The target is an IS116/IS110/IS902 family transposase from Bacteroidota, possibly a single domain of the protein.

Target sequence: MKAQLIELKKRIALIDLQEKEIRGEIAILIKGDKTLVEKMKIVSSIPGIENLTAVTIIAETNGFELIKNKRQLVSYAGLDVREKTSGTSVKSKPRISKRGNRNLRKVMHFPALAAIRTDERFRDIFLRIVSRHGIKMKAIVAIQRKLLELTFILWKNNSYYNSEHEYQIIPFQEVSL

Starting minibinder sequence: DDDDEEKISMKEIDRMFEEIDDFLEAYREDGDTSNYSKIKVLAFMLKMFRLIKRFLKKQARRLEQ

Folding the sequences together gives this model.
């Protein structure tokens, strides 16, 4: 019992040191790229998105160079709803795609929870979906998709998150900036 | 009586480290040395370490009860 606890605590302490070293290396790489510093600030301005999340999104999308629009970004992360097609004629019922960038999909979970906790707008969206469907996980996934879409919008517009701005599909807003 | 649960948990941690090793091997063989590629590798490692640490902390709290 106590020997197992001591071993677990030793392993945790080692991981803490390894994390600190990795964070330092990431920080050096970011500071050496002035454009990346600004992009990090923009993406991190979104409620619930911390520096690790921001750097993961930017790195996995190669600065959004591979991404043409919000729908493609959601699909690239595998957060869209798709029919299963695996090279057979048999079709299955729709479910979220697990194709695409697994690392990007997994990184979006805790940011969604944090956004719901800290931002009234995201909390209202969450509560509305839960009230309508009764399923918390569907609401969380919807917040994940919205956060990811916002990263693309703010990146393209080179602008920081504004909690009083309506981030809907408003073509002039996406085009004019 | 919880030895099987703890043993299964340690297997999951070992698998996570194997995923890290596999990722690093694929990255090294790819040869991409761009800043985005370096950051992707480091961010992946950091994410995996956070998951492992969260799991270990959960196990430690159970043993303290």
């Amino acid at each position: 019992m106590k020997a197992q606890l001591i071993e677990l605590k030793k392993r945790i302490a080692l991981i803490d040191l390894q994390e600190k070293e990795i964070r330092g290396e990431i920080a050096i790489l970011i500071k050496g790229d002035k454009t990346l510093v600004e992009k990090m600030k923009i993406v991190s301005s979104i409620p619930g998105i911390e520096n690790l999340t921001a750097v993961t999104i930017i790195a996995e999308t190669n600065g959004f160079e591979l991404i043409k629009n919000k729908r493609q970004l959601v699909s690239y992360a595998g957060l869209d709803v798709r029919e299963k097609t695996s090279g057979t004629s048999v079709k299955s019922k729709p479910r979220i795609s697990k194709r695409g960038n697994r690392n990007l999909r997994k990184v979006m979970h805790f940011p969604a929870l944090a956004a719901i906790r800290t931002d009234e707008r995201f909390r209202d969206i969450f509560l509305r979906i839960v009230s309508r469907h009764g399923i918390k996980m569907k609401a969380i996934v919807a917040i994940q998709r919205k956060l990811l879409e916002l990263t693309f919008i703010l990146w393209k517009n080179n602008s920081y998150y504004n909690s009083e701005h309506e981030y809907q599909i408003i073509p002039f807003q996406e085009v004019s900036l | 009586d919880d030895d099987d649960e703890e043993k299964i948990s340690m297997k999951e941690i070992d698998r996570m480290f194997e995923e890290i090793d596999d990722f690093l091997e694929a990255y090294r063989e790819d040869g991409d040395t761009s800043n985005y590629s370096k950051i992707k590798v480091l961010a992946f490692m950091l994410k995996m370490f956070r998951l492992i640490k969260r799991f270990l902390k959960k196990q430690a709290r159970r043993l303290e009860q």

All structures and changes in binding described here are computational predictions, not laboratory measurements.

## Mutant 1

Following Ile39→Leu/Ile52→Met in the binder, the complex shows essentially unchanged predicted binding, and the starting design remains the parent sequence. Leu39 keeps the contacts with target Leu29, Val55 and Ala59 and adds Ile26 and Ile58, while Met52 loosens the contact with target Ile15. The changes may offset each other, or neither may matter much.

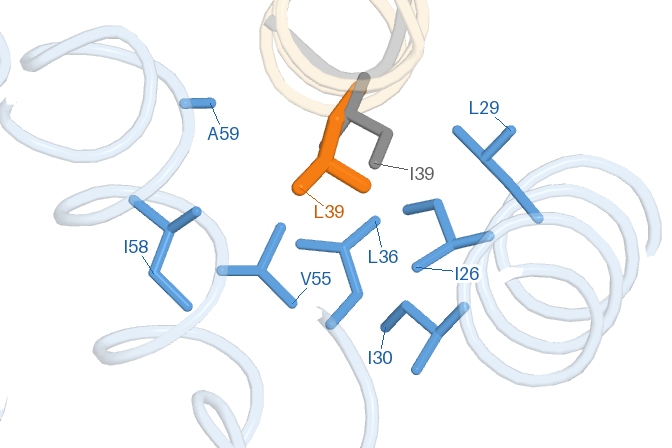
Ile39→Leu near target Ile26, Leu29, Val55, Ile58 and Ala59, with the old side chain gray, the new one orange and target residues blue. Each close-up shows one of several predicted models, with close polar atoms joined by dashes; only those that persist from model to model count as bonds in the text.

## Mutant 2

The Lys40→Arg/Leu56→Tyr mutant is predicted to be a better binder and becomes the parent sequence. Both mutations lie in the binder's second helix. Arg40 forms a salt bridge with target Glu60, which lysine only rested against. Tyr56 extends leucine's contacts with target Arg11 and Ile12 to Leu8 and Ile15, plausibly because its ring covers more nonpolar surface. Either mutation could account for the gain.

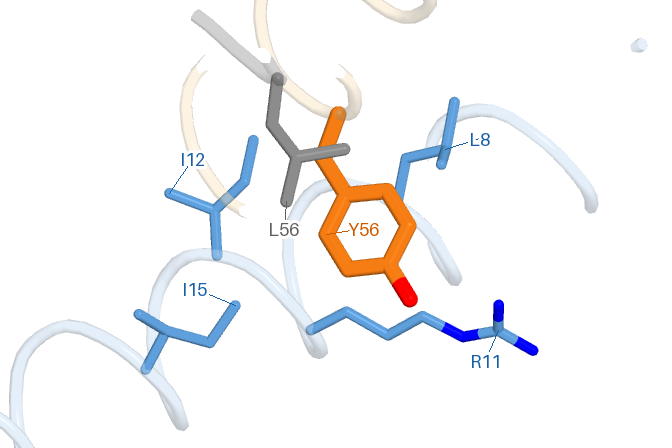
Leu56→Tyr beside target Leu8, Arg11, Ile12 and Ile15.

## Mutant 3

With Tyr36→Phe/Leu42→Ile, predicted binding deteriorates relative to the parent sequence, which is retained. Without the hydroxyl, Phe36 still meets target loop residues Asn62 and Gly63 but loses Ile58. Ile42 keeps leucine's partners, target Ile22, Glu25 and Ile26, although binder Met45 loses touch with Ile22. Both changes in shape may loosen the fit.

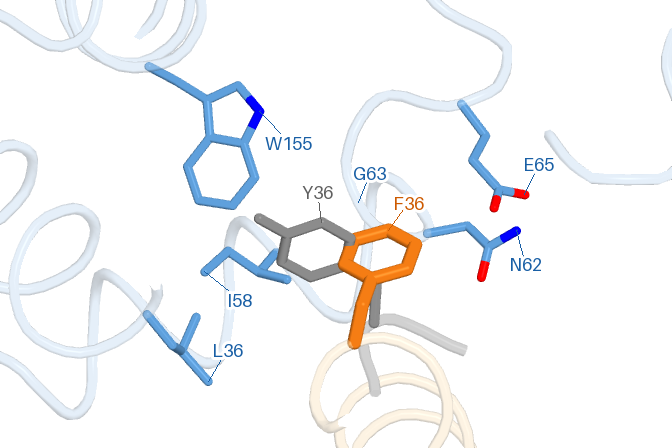
Tyr36→Phe near target Ile58, Asn62 and Gly63.

## Mutant 4

Following Leu63→Phe/Glu64→Leu at the binder's C-terminal end, modelled binding is about the same, and neither mutation is kept. Phe63 adds target Leu8 to the contacts with Gln4 and Leu5. Leu64 gives up the salt bridge to target Lys9 and only grazes Leu5, so added nonpolar contact may compensate for a lost charge pair.

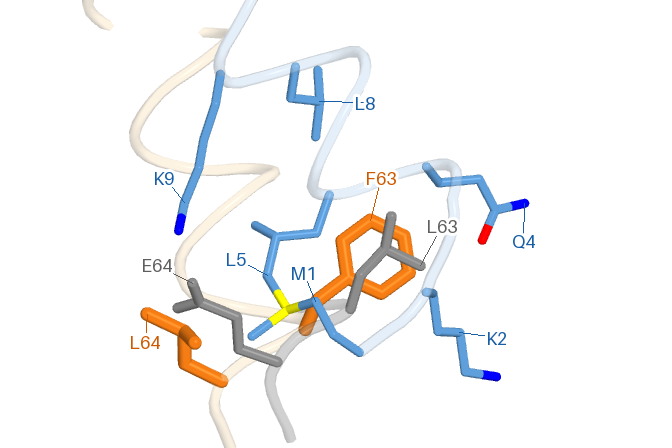
Leu63→Phe/Glu64→Leu beside target Gln4, Leu5, Leu8 and Lys9.

## Mutant 5

Tyr36→Gln/Arg40→Leu/Leu46→Ile probably gives a worse binder in the model and is discarded. Gln36 merely brushes the target loop that the tyrosine ring lay against, and uncharged Leu40 cannot pair with target Glu60. Ile46 preserves the contacts with target Glu19, Ile22, Arg23 and Leu52, making the first two mutations the likelier causes.

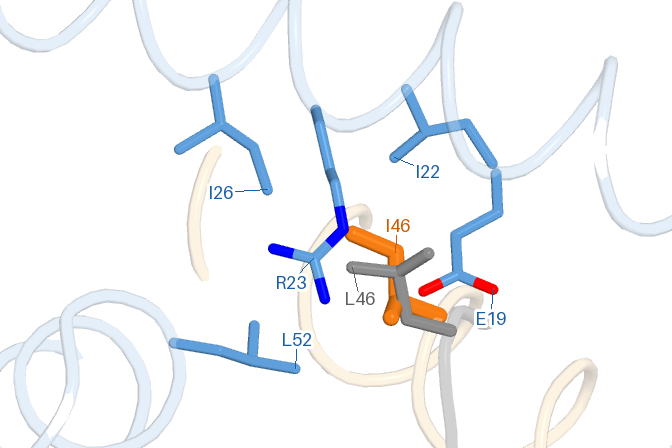
Leu46→Ile among target Glu19, Ile22, Arg23 and Leu52.

## Mutant 6

With Asp3→Met/Leu63→Ile, predicted binding holds steady, and the parent sequence stands. Position 3, in the binder's first helix, makes no stable target contact in either form. Ile63 stays against target Gln4 and exchanges Leu5 for Lys2, suggesting a loosely constrained helix end.

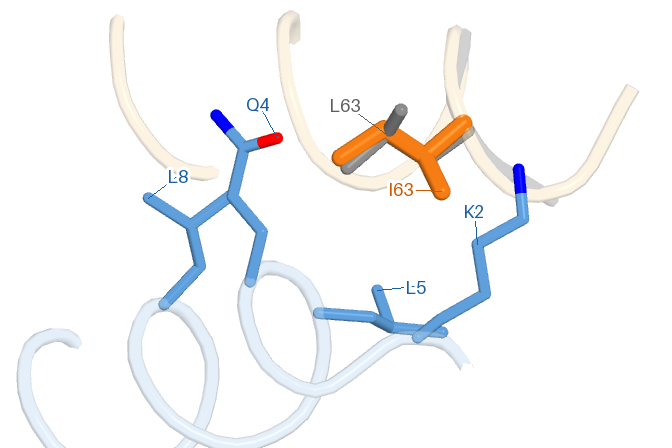
Leu63→Ile near target Lys2, Gln4 and Leu5, with the old binder superimposed on the new pose.

## Mutant 7

Following Glu6→Tyr/Ala43→Leu, the complex shows improved predicted binding, and this mutant becomes the parent sequence. Glu6 had no lasting contact, whereas Tyr6 reaches from the first helix to target Gln4 and Leu8. Ala43 scarcely reached target Ile26 and Thr56; leucine sits against both and Val55, apparently filling a largely nonpolar gap. Nearby, binder Arg40 gains a hydrogen bond to the backbone of target Ala59. The two mutations' contributions cannot be separated.

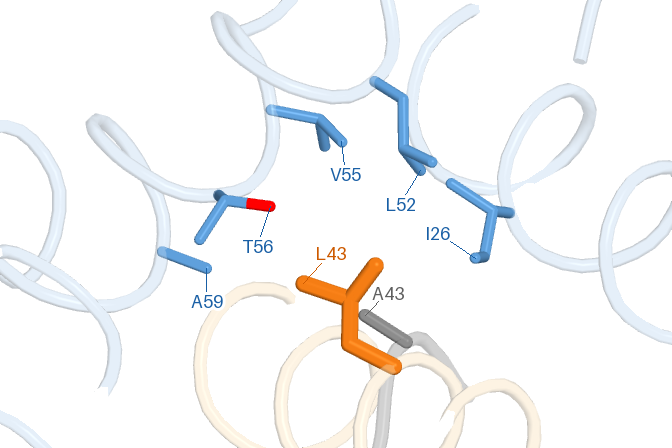
Ala43→Leu among target Ile26, Val55 and Thr56.

## Mutant 8

Asp2→Leu/Asn35→Ile/Gln59→Met is expected to give a better binder, and all three mutations enter the parent sequence. Ile35 trades asparagine's hydrogen bond to target Asp33 for packing against Leu29, Asp33 and Leu36. Met59 firms up a marginal contact with target Leu8, while Leu2 only skims target Met1. Binder Arg40 also gains a hydrogen bond to target Asn62, though binder Lys38 and Ile52 lose contacts. Broader nonpolar coverage at both ends of the interface may explain the gain.

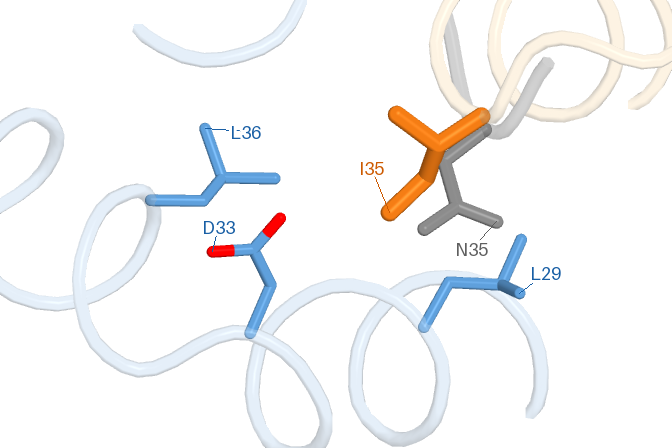
Asn35→Ile beside target Leu29, Asp33 and Leu36.

## Mutant 9

With Phe23→Trp/Leu63→Lys, computed binding falls below that of the parent sequence, and the mutant is set aside. Trp23, in the first helix, lies against target Arg99 as phenylalanine did. Lys63 forms a hydrogen bond with target Gln4 and keeps Leu5 but loses Met1. A charge may suit this partly nonpolar spot poorly, though the bulkier tryptophan could also be responsible.

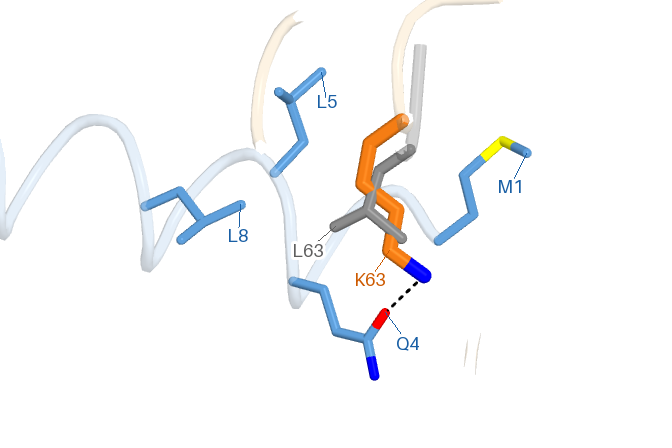
Leu63→Lys near target Met1, Gln4 and Leu5.

## Mutant 10

Following Met10→Ile/Leu63→Ile, predicted binding is little changed, as is expected of a neutral pair, and the parent sequence stays. Position 10 remains at the fringe of target Arg11. Ile63 retains only target Met1, losing Gln4 and Leu5, while binder Leu2 settles against Met1. The precise packing at position 63 seems to matter little.

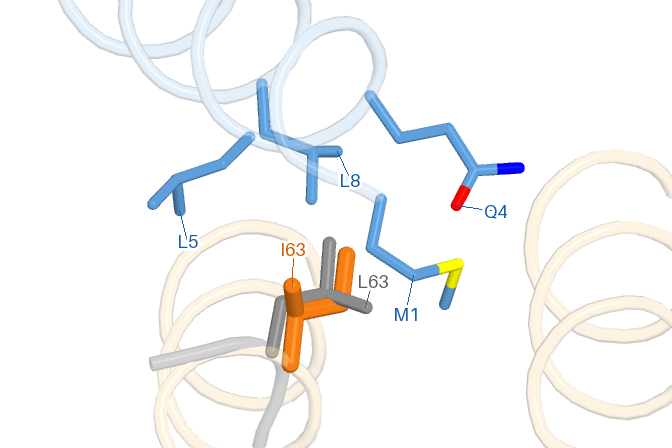
Leu63→Ile near target Met1, Gln4, Leu5 and Leu8.

## Mutant 11

The Met10→Ile/Ile39→Phe/Phe49→Leu mutant is predicted to be a worse binder and is not carried forward. Ile10 has no steady contact. Phe39 adds target Ile26, Ile30 and Leu36, but binder Leu43 loses Ile26, and binder Tyr6 loses target Gln4 and Leu8. Leu49 keeps target Ile15 and Gln18 but exchanges Ile22 for Glu19. Crowding at position 39 or reduced nonpolar coverage at 49 could explain the decline.

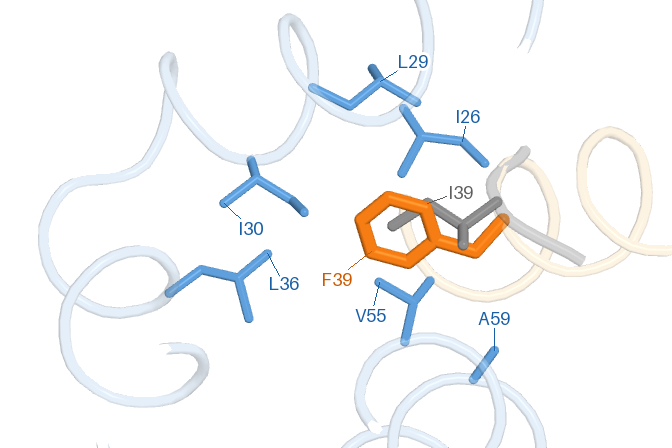
Ile39→Phe among target Ile26, Leu29, Ile30, Leu36, Val55 and Ala59.

## Mutant 12

With Leu46→Met/Leu63→Ile, modelled binding stays level with the parent sequence, which is kept. Met46 holds target Ile22 and Arg23 and swaps Glu19 for Leu52, while Ile63 again meets only target Met1. Flexible, nonpolar methionine appears to be an adequate substitute for leucine here.

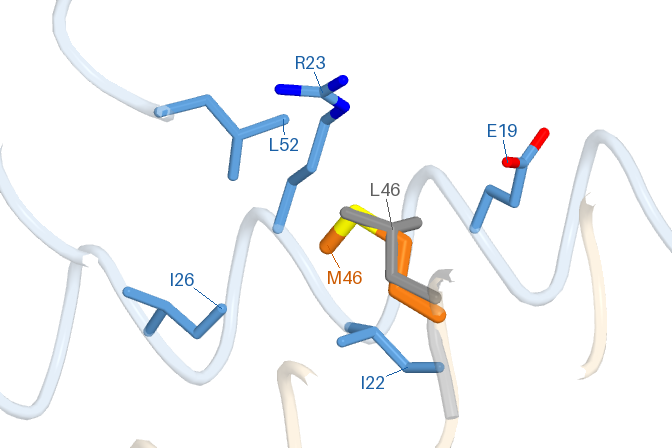
Leu46→Met among target Glu19, Ile22, Arg23 and Leu52.

## Mutant 13

Following Leu46→Trp/Met59→Ala, the complex shows similar predicted binding, and the parent sequence is unchanged. Trp46 keeps leucine's contacts, reaches target Leu52 and forms a hydrogen bond with target Glu19. Ala59 largely withdraws from target Leu8; binder Tyr6 also leaves it, while binder Met10 moves in. Position 46 seems to have room for a large ring, though losses elsewhere may mask any benefit.

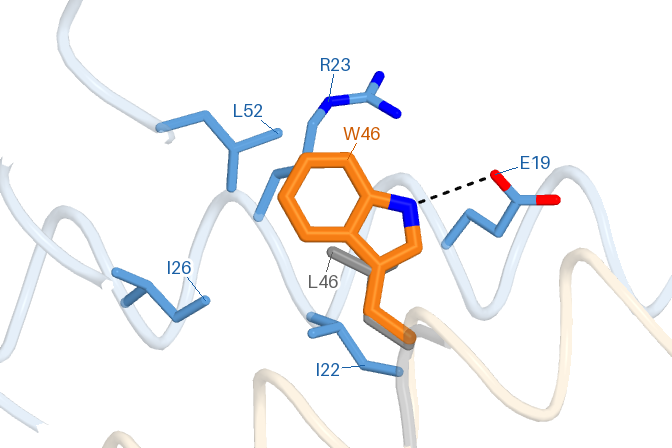
Leu46→Trp among target Glu19, Ile22, Arg23 and Leu52.

## Mutant 14

Ile39→Phe/Lys47→Arg/Ile52→Thr probably makes a worse binder, according to the prediction, and is dropped. Arg47, like lysine, hardly reaches target Asn103, and Thr52 makes closer contact with target Ile15. Phe39 again spreads onto target Ile26, Ile30 and Leu36 as binder Leu43 loses Ile26. This recurrence suggests that the ring crowds its neighbor, although it is never tested alone.

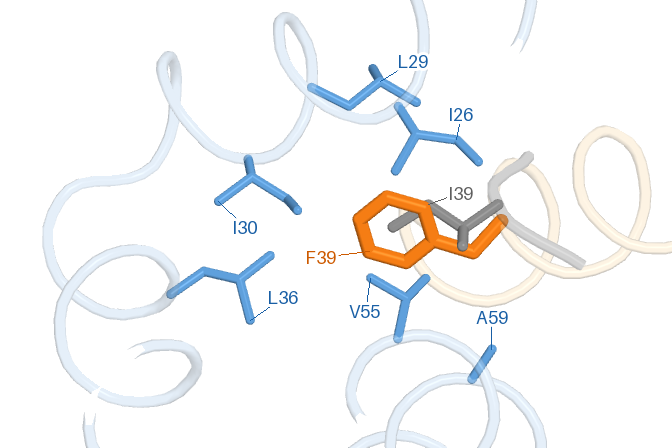
Ile39→Phe with target Ile26, Leu29, Ile30, Leu36, Val55 and Ala59.

## Mutant 15

With Asp3→Glu/Phe23→Trp/Phe49→Asn, predicted binding deteriorates, and the parent sequence is retained. The longer Glu3 gains a hydrogen bond to target Gln4, and Trp23 still meets target Arg99. Asn49 keeps target Ile15 and forms a hydrogen bond with Gln18 but, like Leu49, loses Ile22. A ring spanning both isoleucines may be worth more than a polar bond. Trp23 also recurs in a weaker mutant, for reasons its contacts do not reveal.

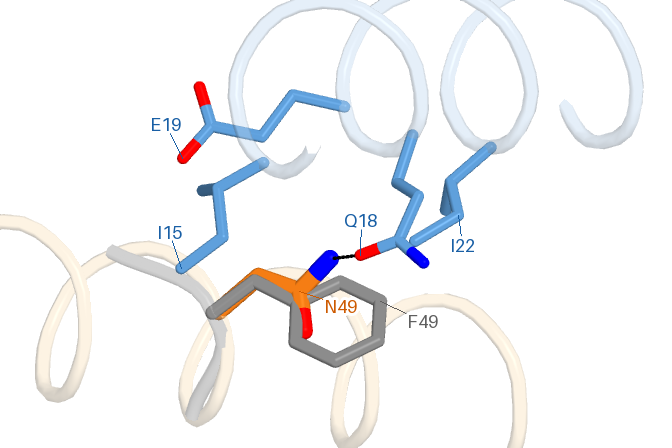
Phe49→Asn beside target Ile15, Gln18, Glu19 and Ile22.

## Mutant 16

Following Lys57→Gln/Met59→Pro, computed binding is about the same, and neither mutation is adopted. Gln57 and Pro59 preserve the contacts with target Ile12 and Leu8, respectively, although binder Tyr56 loses its hydrogen bond to target Arg11. Proline usually disrupts helices, but may be tolerated this near the chain's end.

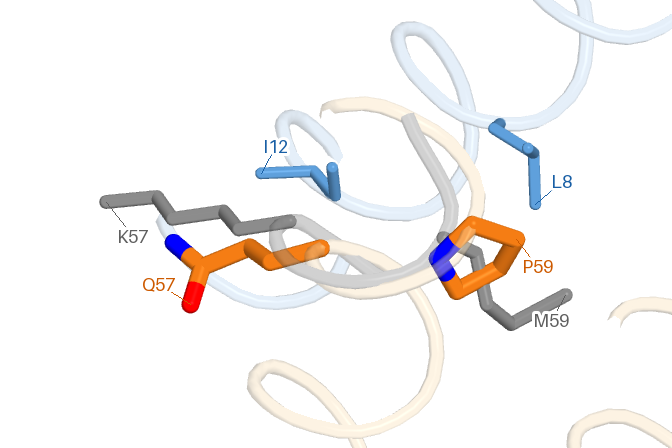
Lys57→Gln/Met59→Pro beside target Leu8 and Ile12.

## The final design

The best design is mutant 8, which carries Asp2→Leu/Glu6→Tyr/Asn35→Ile/Lys40→Arg/Ala43→Leu/Leu56→Tyr/Gln59→Met. It is predicted to bind far better than the starting design, with a confidently modelled interface.

Final sequence: DLDDEYKISMKEIDRMFEEIDDFLEAYREDGDTSIYSKIRVLLFMLKMFRLIKRFYKKMARRLEQ

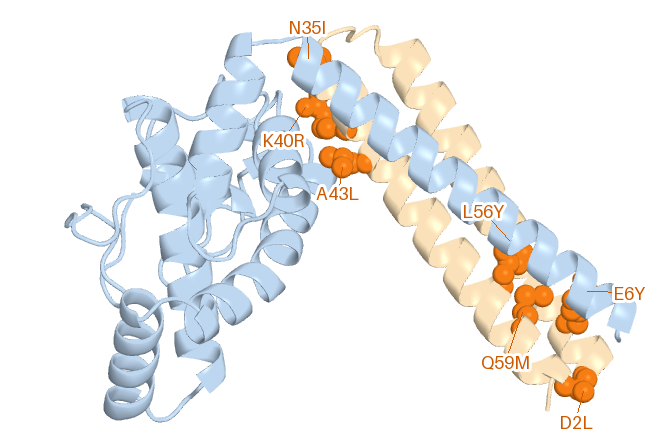
The final complex, with the target pale blue, the binder pale orange and side chains that differ from the start as orange spheres.

The predictions favor a long binder helix that covers the target's nonpolar surface from Leu8 to Leu36 and Ala59, although mutations were always tested in combination. Aliphatic side chains suit binder positions 35, 39, 42 and 43, facing target Ile22, Ile26, Leu29, Leu36 and Val55. Aromatic rings are favored elsewhere: Tyr36 against the target's Asn62–Gly63 loop, Phe49 across target Ile15 and Ile22, and Tyr56 and Tyr6 around target Leu8. Arginine suits position 40, beside target Ala59, Glu60 and Asn62, while binder Lys53, never varied, pairs with target Asp16 and Glu19.

Binder positions 46, 59 and 63 accept several nonpolar side chains with little predicted change. The models argue against phenylalanine at 39, smaller residues at 49, replacing Tyr36 and, less clearly, leucine at 40, tryptophan at 23 or lysine at 63. Above all, they appear to favor filling nonpolar gaps without displacing neighboring contacts.